# Tuning a nanobody against a HicA family toxin

The surface this nanobody covers has an arginine-rich helix on one side and a β-strand on the other, with small hydrophobic side chains between them and a histidine-bearing loop nearby. It belongs to a type II toxin-antitoxin system HicA family toxin from a Phycisphaerales bacterium.

Target sequence: MPLPKGLRPRQVVRALQRAGWTVARQAGGHLILSKPGRRPIPVPQHKTIKTGLLRRIIVEAGLTVDEFNDLR

Starting nanobody (VHH): QVQLVESGGGLVQAGGSLRLSCAASGYIDNFDNVGWFRQAPGKEREGVAAMLIDSGLLLYADSVKGRFTISRDKGKNTVYLQMDSLKPEDTATYYCAALEYDSSGYAYLHWGQGTQVTVSS

Predicted complex (target, then binder):
Amino acid sequence: MPLPKGLRPRQVVRALQRAGWTVARQAGGHLILSKPGRRPIPVPQHKTIKTGLLRRIIVEAGLTVDEFNDLR
Amino acid sequence: QVQLVESGGGLVQAGGSLRLSCAASGYIDNFDNVGWFRQAPGKEREGVAAMLIDSGLLLYADSVKGRFTISRDKGKNTVYLQMDSLKPEDTATYYCAALEYDSSGYAYLHWGQGTQVTVSS
Repeated sequence: MPLPKGLRPRQVVRALQRAGWTVARQAGGHLILSKPGRRPIPVPQHKTIKTGLLRRIIVEAGLTVDEFNDLR
Repeated sequence: QVQLVESGGGLVQAGGSLRLSCAASGYIDNFDNVGWFRQAPGKEREGVAAMLIDSGLLLYADSVKGRFTISRDKGKNTVYLQMDSLKPEDTATYYCAALEYDSSGYAYLHWGQGTQVTVSS
């Protein structure tokens, strides 16, 4: 399945929350999402999420693109 | 401005129960989600429970599933954490937190001041 384009931070954060991530803090224009046993994931709190960054977020969350799209 | 005030913490023996409350100054329905975090001395703050407001979906850390329950009271603009079967490992400062997006889509994370829960063996 193709990687979605033009996602806003709220859409990305929502999918990660449904995958068990929580917004643990804000720092430097980013929301910092955390999940026990995994490294924190920074998600920008503004503007459209670029495709390259989205790919990294999905991989760091331990998801496939299809799993991410099902959680959106 | 949004204010979150926790209450209900205290000292309890292992196996006991406590109910934490989080009173919000604004409408809880305006938040994207509301939840509870905890932090023990020398440890990182960790998520405990969350409620996604639009769907009603409830999320829990694995360590508290089956023992803790998040709920809300629309009439009093209050979120609760019912904590049953408490263990010494649950000892921490518990914080209420809310995620809000403004009209521009910027995220704001609001925190309460925290309430102490101490579980003795």

Nothing here is measured: the structures are predictions, and every binding outcome is inferred from them. Residues are numbered sequentially along each chain, not by an antibody scheme. Each mutant is compared with the parent sequence, meaning the best design so far.

## CDR3 and the target's strand

L109T changes a CDR3 leucine that packs against target V23, R25 and Q26 and hydrogen bonds to Q26 through its backbone. The mutation is predicted to be deleterious. The complex has no reliable pose, perhaps because threonine is too short and polar to cover that patch.

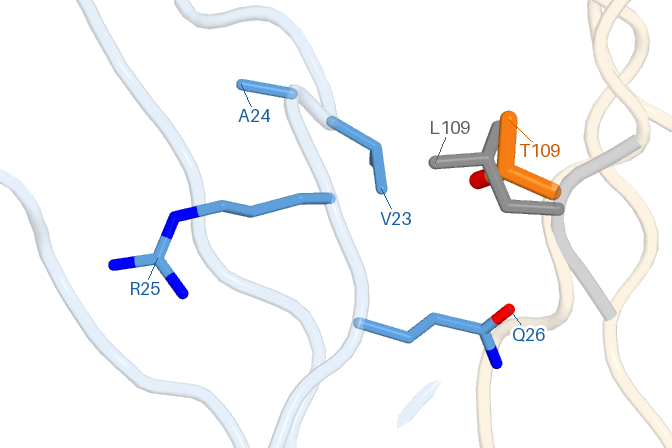
L109T overlaid on the parent pose near target V23, R25 and Q26, with the old side chain gray, the new one orange and target residues blue. Here and below, any dashes link polar atoms that lie close in one sampled model; a bond that most other predictions lack is treated as absent in the text.

L109N swaps the same leucine, with its contacts to target V23, R25 and Q26, for asparagine. The prediction is strongly deleterious. No trustworthy pose emerges. Asparagine roughly resembles leucine in shape, so polarity is the likelier problem.

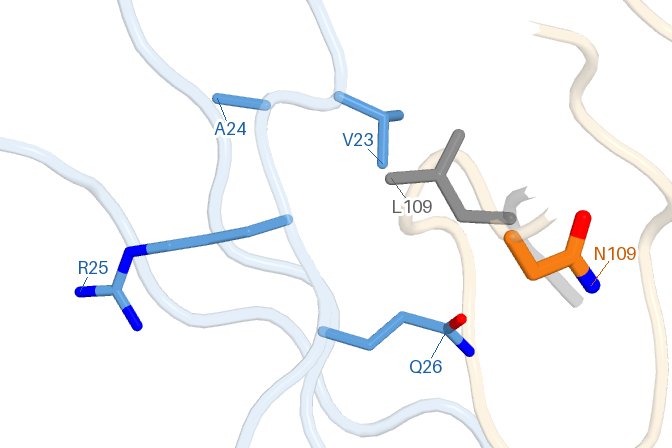
L109N placed on the parent pose beside target V23, R25 and Q26.

L99Q alters another CDR3 leucine, which rests on target V23. This is predicted to be highly deleterious. The model cannot place the binder confidently, possibly because an amide gains little against valine in return for shedding its water.

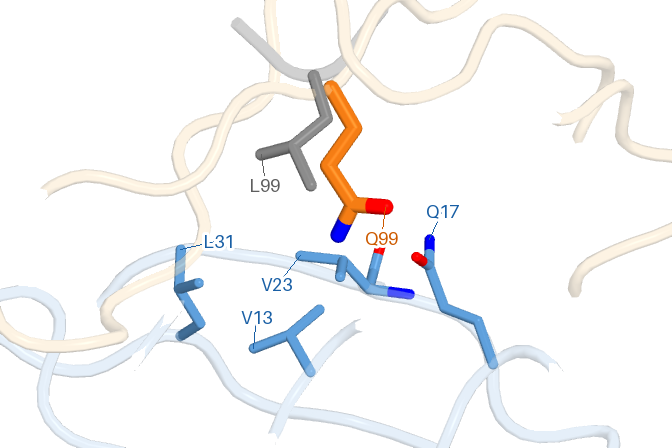
L99Q overlaid on the parent pose, with target V13, Q17, V23 and L31.

L109Q puts a longer amide where leucine meets target V23, R25 and Q26. A strongly deleterious effect is predicted. The pose is again uncertain, which suggests that extra reach does not make up for lost hydrophobic surface.

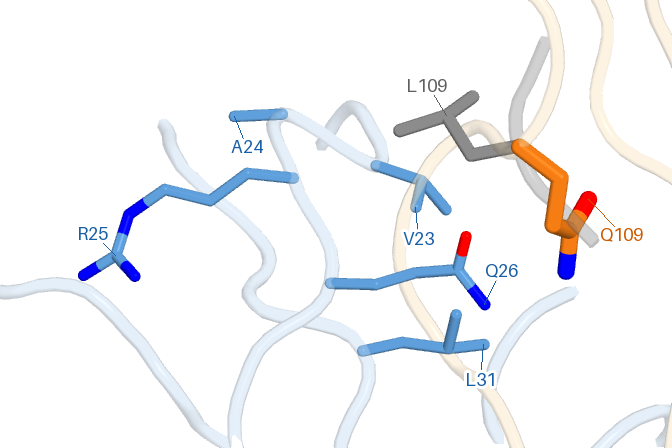
L109Q placed on the parent pose near target V23, R25, Q26 and L31.

L109E introduces a negative charge in place of the leucine lying against target V23, R25 and Q26. It is predicted to be severely deleterious. Glutamate could in principle pair with R25, but no dependable pose appears. The site probably favors the greasy stem of that arginine over its charged tip.

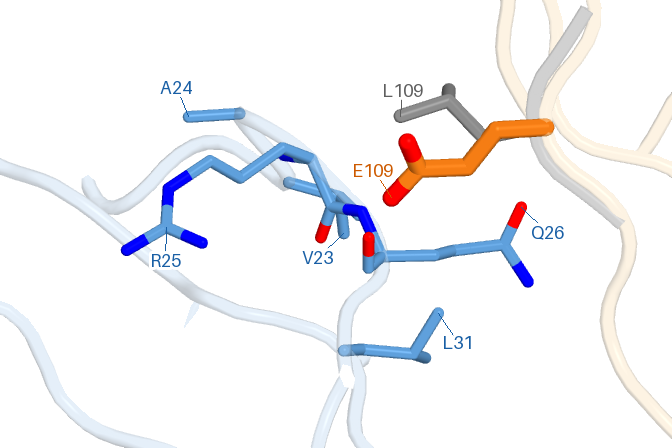
L109E overlaid on the parent pose, with target V23, R25, Q26 and L31.

A107K enlarges a CDR3 alanine that packs on target L31 and makes backbone hydrogen bonds to Q26 and Q45. The mutant is predicted to be very deleterious. Its placement is unresolved, and a long cation plausibly suits neither this close approach nor such a basic target.

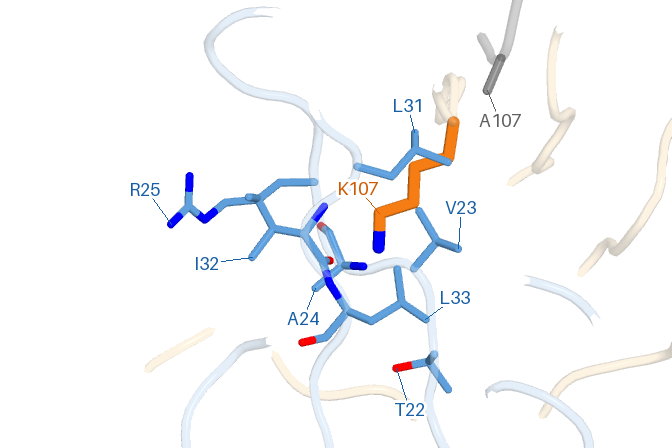
A107K placed on the parent pose among target V23, R25, L31 and their neighbors.

L109I moves the branch point of the side chain that contacts target V23, R25 and Q26. This mutation is predicted to be beneficial, and it joins the parent sequence. Isoleucine keeps the same packing partners and the backbone bond to Q26, while binder N33 loses its hydrogen bond to target Q17. Preserved hydrophobic bulk probably separates it from the polar replacements, but the contacts do not explain its edge over leucine.

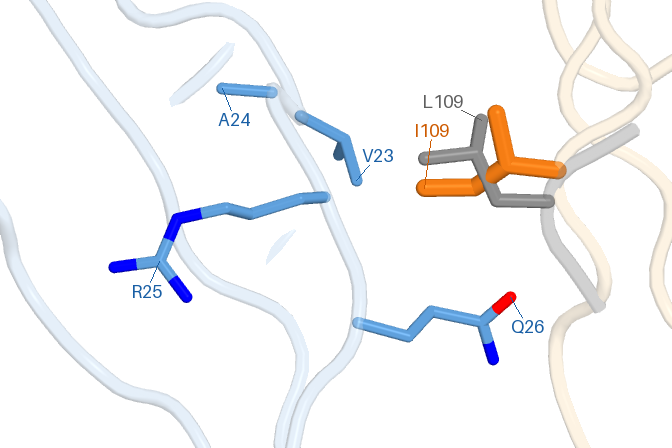
L109I beside target V23, A24, R25 and Q26.

Y108F removes the hydroxyl from a CDR3 tyrosine that only grazes target Q26. The change is predicted to be neutral, so the parent keeps tyrosine. Phenylalanine makes the same marginal contact, suggesting that the hydroxyl contributes little.

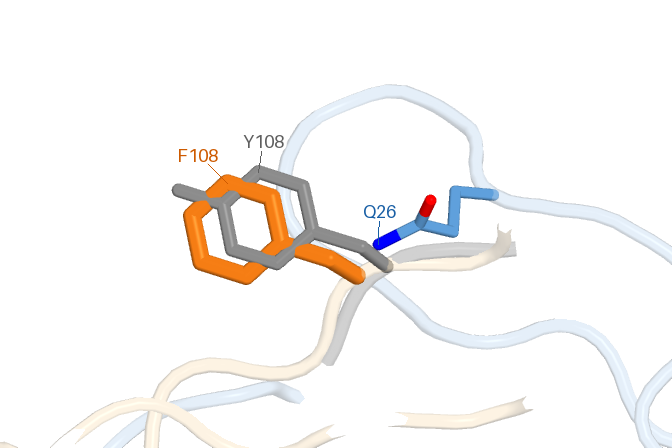
Y108F next to target Q26.

Y108S takes away the whole ring from that light contact with target Q26. Here the prediction is also neutral, and the parent stays as it is. Serine still brushes Q26, so in this pose even the ring seems dispensable.

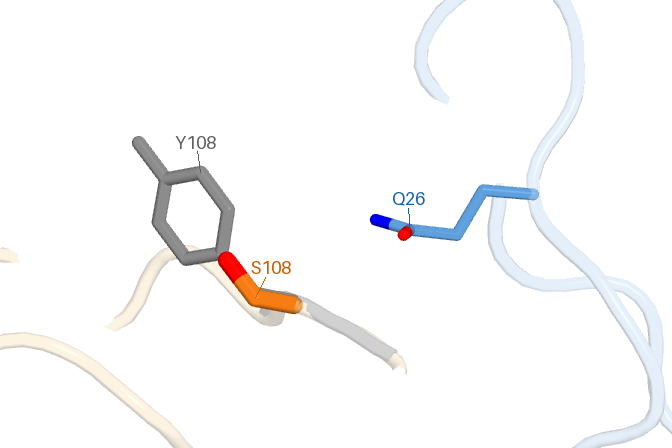
Y108S next to target Q26.

## CDR2 and the target's helix

L52T shortens a CDR2 leucine that leans on target Q17. The predicted effect is deleterious. No convincing pose is found, perhaps because threonine offers too little nonpolar surface to the glutamine side chain.

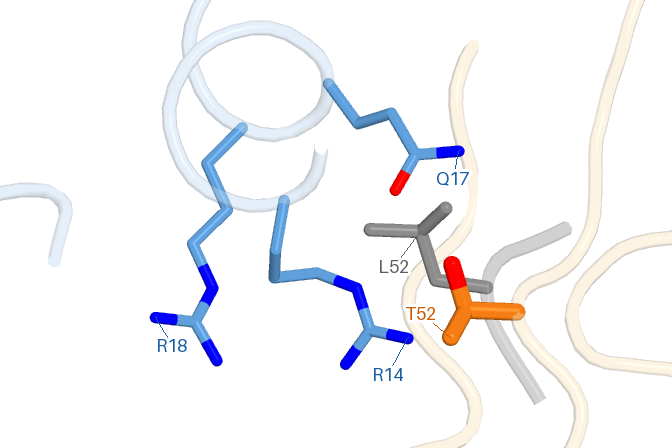
L52T with target R14, Q17 and R18.

D54Y replaces a CDR2 aspartate that forms a salt bridge with target R14. It is predicted to be beneficial and is carried forward. The tyrosine only skims R14, and the binder shifts. Binder N33 regains its hydrogen bond to target Q17, and framework E44 now packs and forms a salt bridge with target R25. Meanwhile binder D32 loses its salt bridge to R10, L57 leaves R18, and L99 leaves V23. The gain probably comes from the new seating as a whole, since the ring itself touches so little.

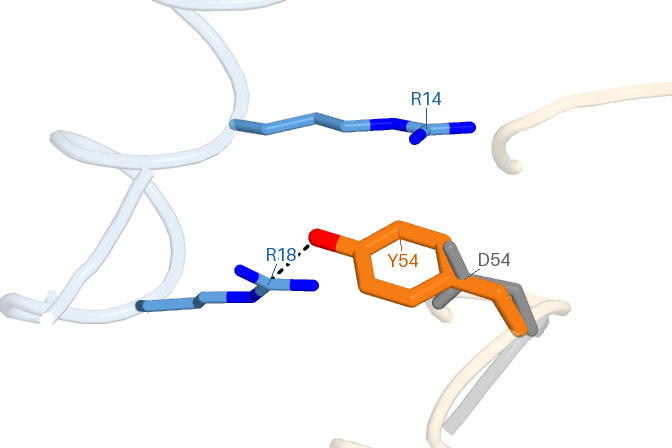
D54Y beside target R14 and R18.

## CDR3, the histidine loop and the start of the helix

A107P changes an alanine that, in the shifted parent, packs on target Q45 and uses its backbone to hydrogen bond with Q45 and H46, including a main-chain pairing with Q45. A strongly deleterious result is predicted. Proline packs on target P9, L31 and Q45, but the hydrogen bonds disappear. Binder Y108 also loses H46, and I109 loses L31. Proline has no backbone NH and restricts the loop's shape, either of which could undo this pairing.

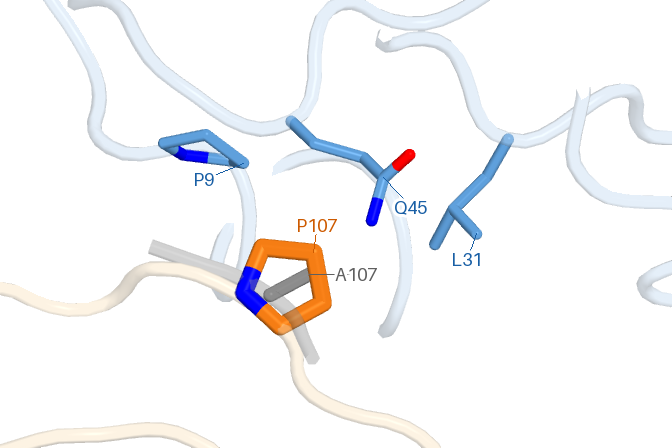
A107P among target P9, L31 and Q45.

Y108K revisits the CDR3 tyrosine, which now packs against target H46. This mutant is predicted to be deleterious. Lysine makes no persistent contact with the target. The ring may have acquired a role in the new pose, or the positive charge may be unwelcome. The earlier neutral swaps had a different parent and cannot settle which.

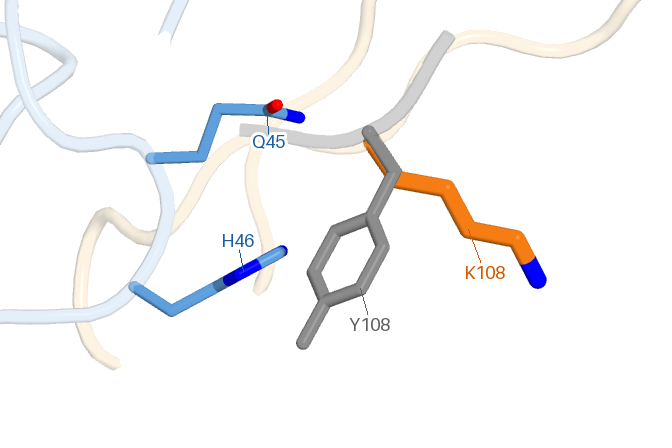
Y108K near target Q45 and H46.

Y101I exchanges a CDR3 tyrosine lying against target R10 for a branched aliphatic residue. The outcome is predicted to be heavily deleterious. The model finds no firm placement. Aromatic faces pack well on arginine, and isoleucine probably cannot reproduce that interaction.

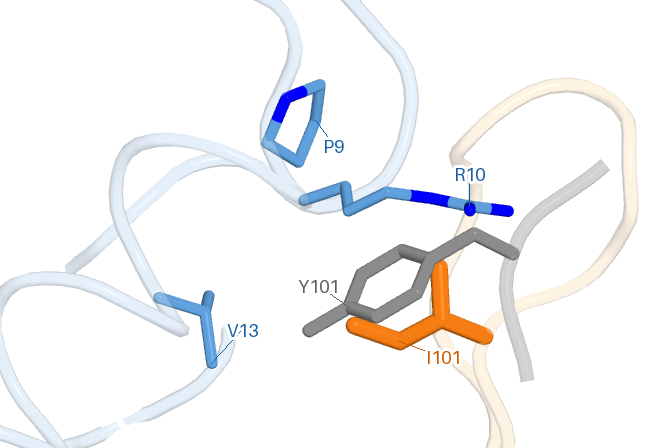
Y101I with target P9, R10 and V13.

Y101W offers a larger ring where tyrosine contacts target R10. It is predicted to be deleterious, though less so than isoleucine. Tryptophan reaches target P9, R10, V13 and L31, and the binder moves. The D32 salt bridge to R10, L57 packing on R18 and the A107 backbone bond to Q26 return, while binder N33 loses Q17 and E44 loses R25. The extra bulk seems to push the binder back toward its earlier seating, so broader local contact need not improve the whole interface.

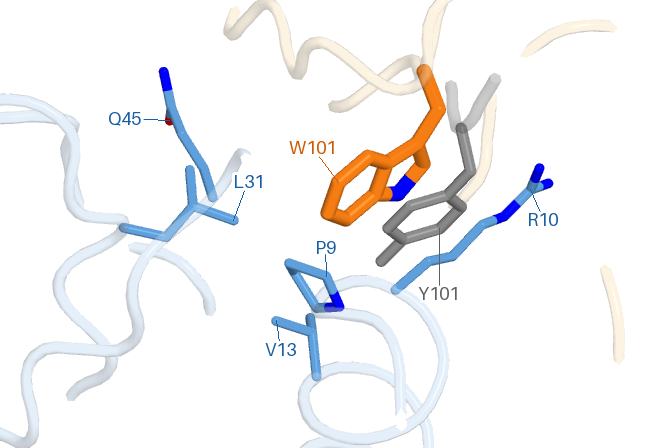
Y101W among target P9, R10, V13, L31 and Q45.

## CDR2 between helix and strand

L59R changes a CDR2 leucine that packs on target Q17 and T22. The mutation is predicted to be strongly beneficial and enters the parent sequence. Arginine still packs on T22 and now hydrogen bonds to the backbone of Q17. Its stem can stand in for leucine, while its tip likely finds an exposed carbonyl near the end of the helix. That specific fit may outweigh the cost of adding positive charge near a basic surface.

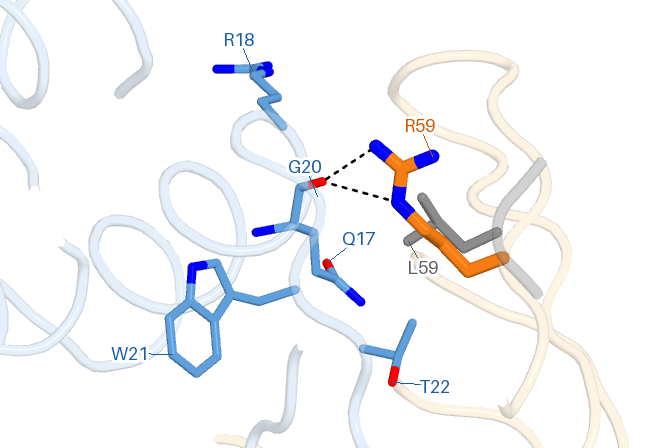
L59R with target Q17, R18, G20, W21 and T22.

## What this surface wants

The best design combines L109I, D54Y and L59R. It has a confidently modelled interface and is predicted to bind far better than the starting nanobody.

Final sequence: QVQLVESGGGLVQAGGSLRLSCAASGYIDNFDNVGWFRQAPGKEREGVAAMLIYSGLLRYADSVKGRFTISRDKGKNTVYLQMDSLKPEDTATYYCAALEYDSSGYAYIHWGQGTQVTVSS

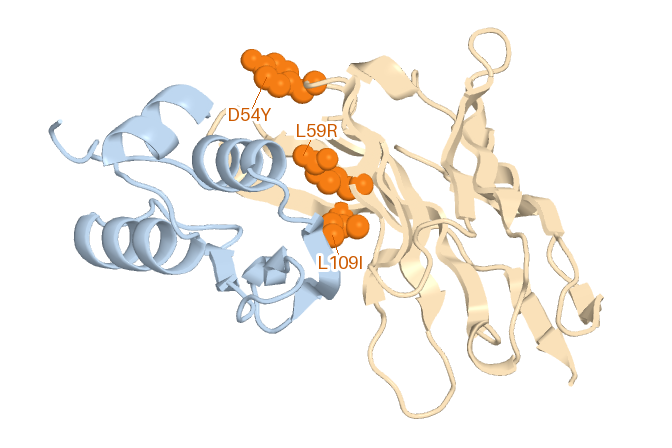
The final complex, with the target pale blue, the binder pale orange and side chains that differ from the start shown as orange spheres.

In CDR3, the predictions favor a hydrophobic side chain at binder position 109, preferably isoleucine, which ends up against target Q26 and L31. Position 101 suits tyrosine against target R10. Position 107 suits a small residue with a free backbone NH, within a stretch where binder S104, G105 and A107 use their main chain to bond with target R8, R10, Q45 and H46. Binder Y106 and Y108 cover H46.

Along the helix, the predictions favor leucine at binder position 52 against target Q17, tyrosine at 54, which packs on R14 and R18 in the final model, and arginine at 59 to reach the Q17 backbone. Binder D32 and E44 supply salt bridges to target R14 and R25, while N33 bonds to Q17 and the G47 backbone pairs with A24.

The changes to avoid are polar replacements of the kinds tried at binder positions 52, 99 and 109, lysine or proline at 107, lysine at 108, and isoleucine or tryptophan at 101. Net charge alone is a poor guide on this basic target, since the favored design drops an aspartate and adds an arginine.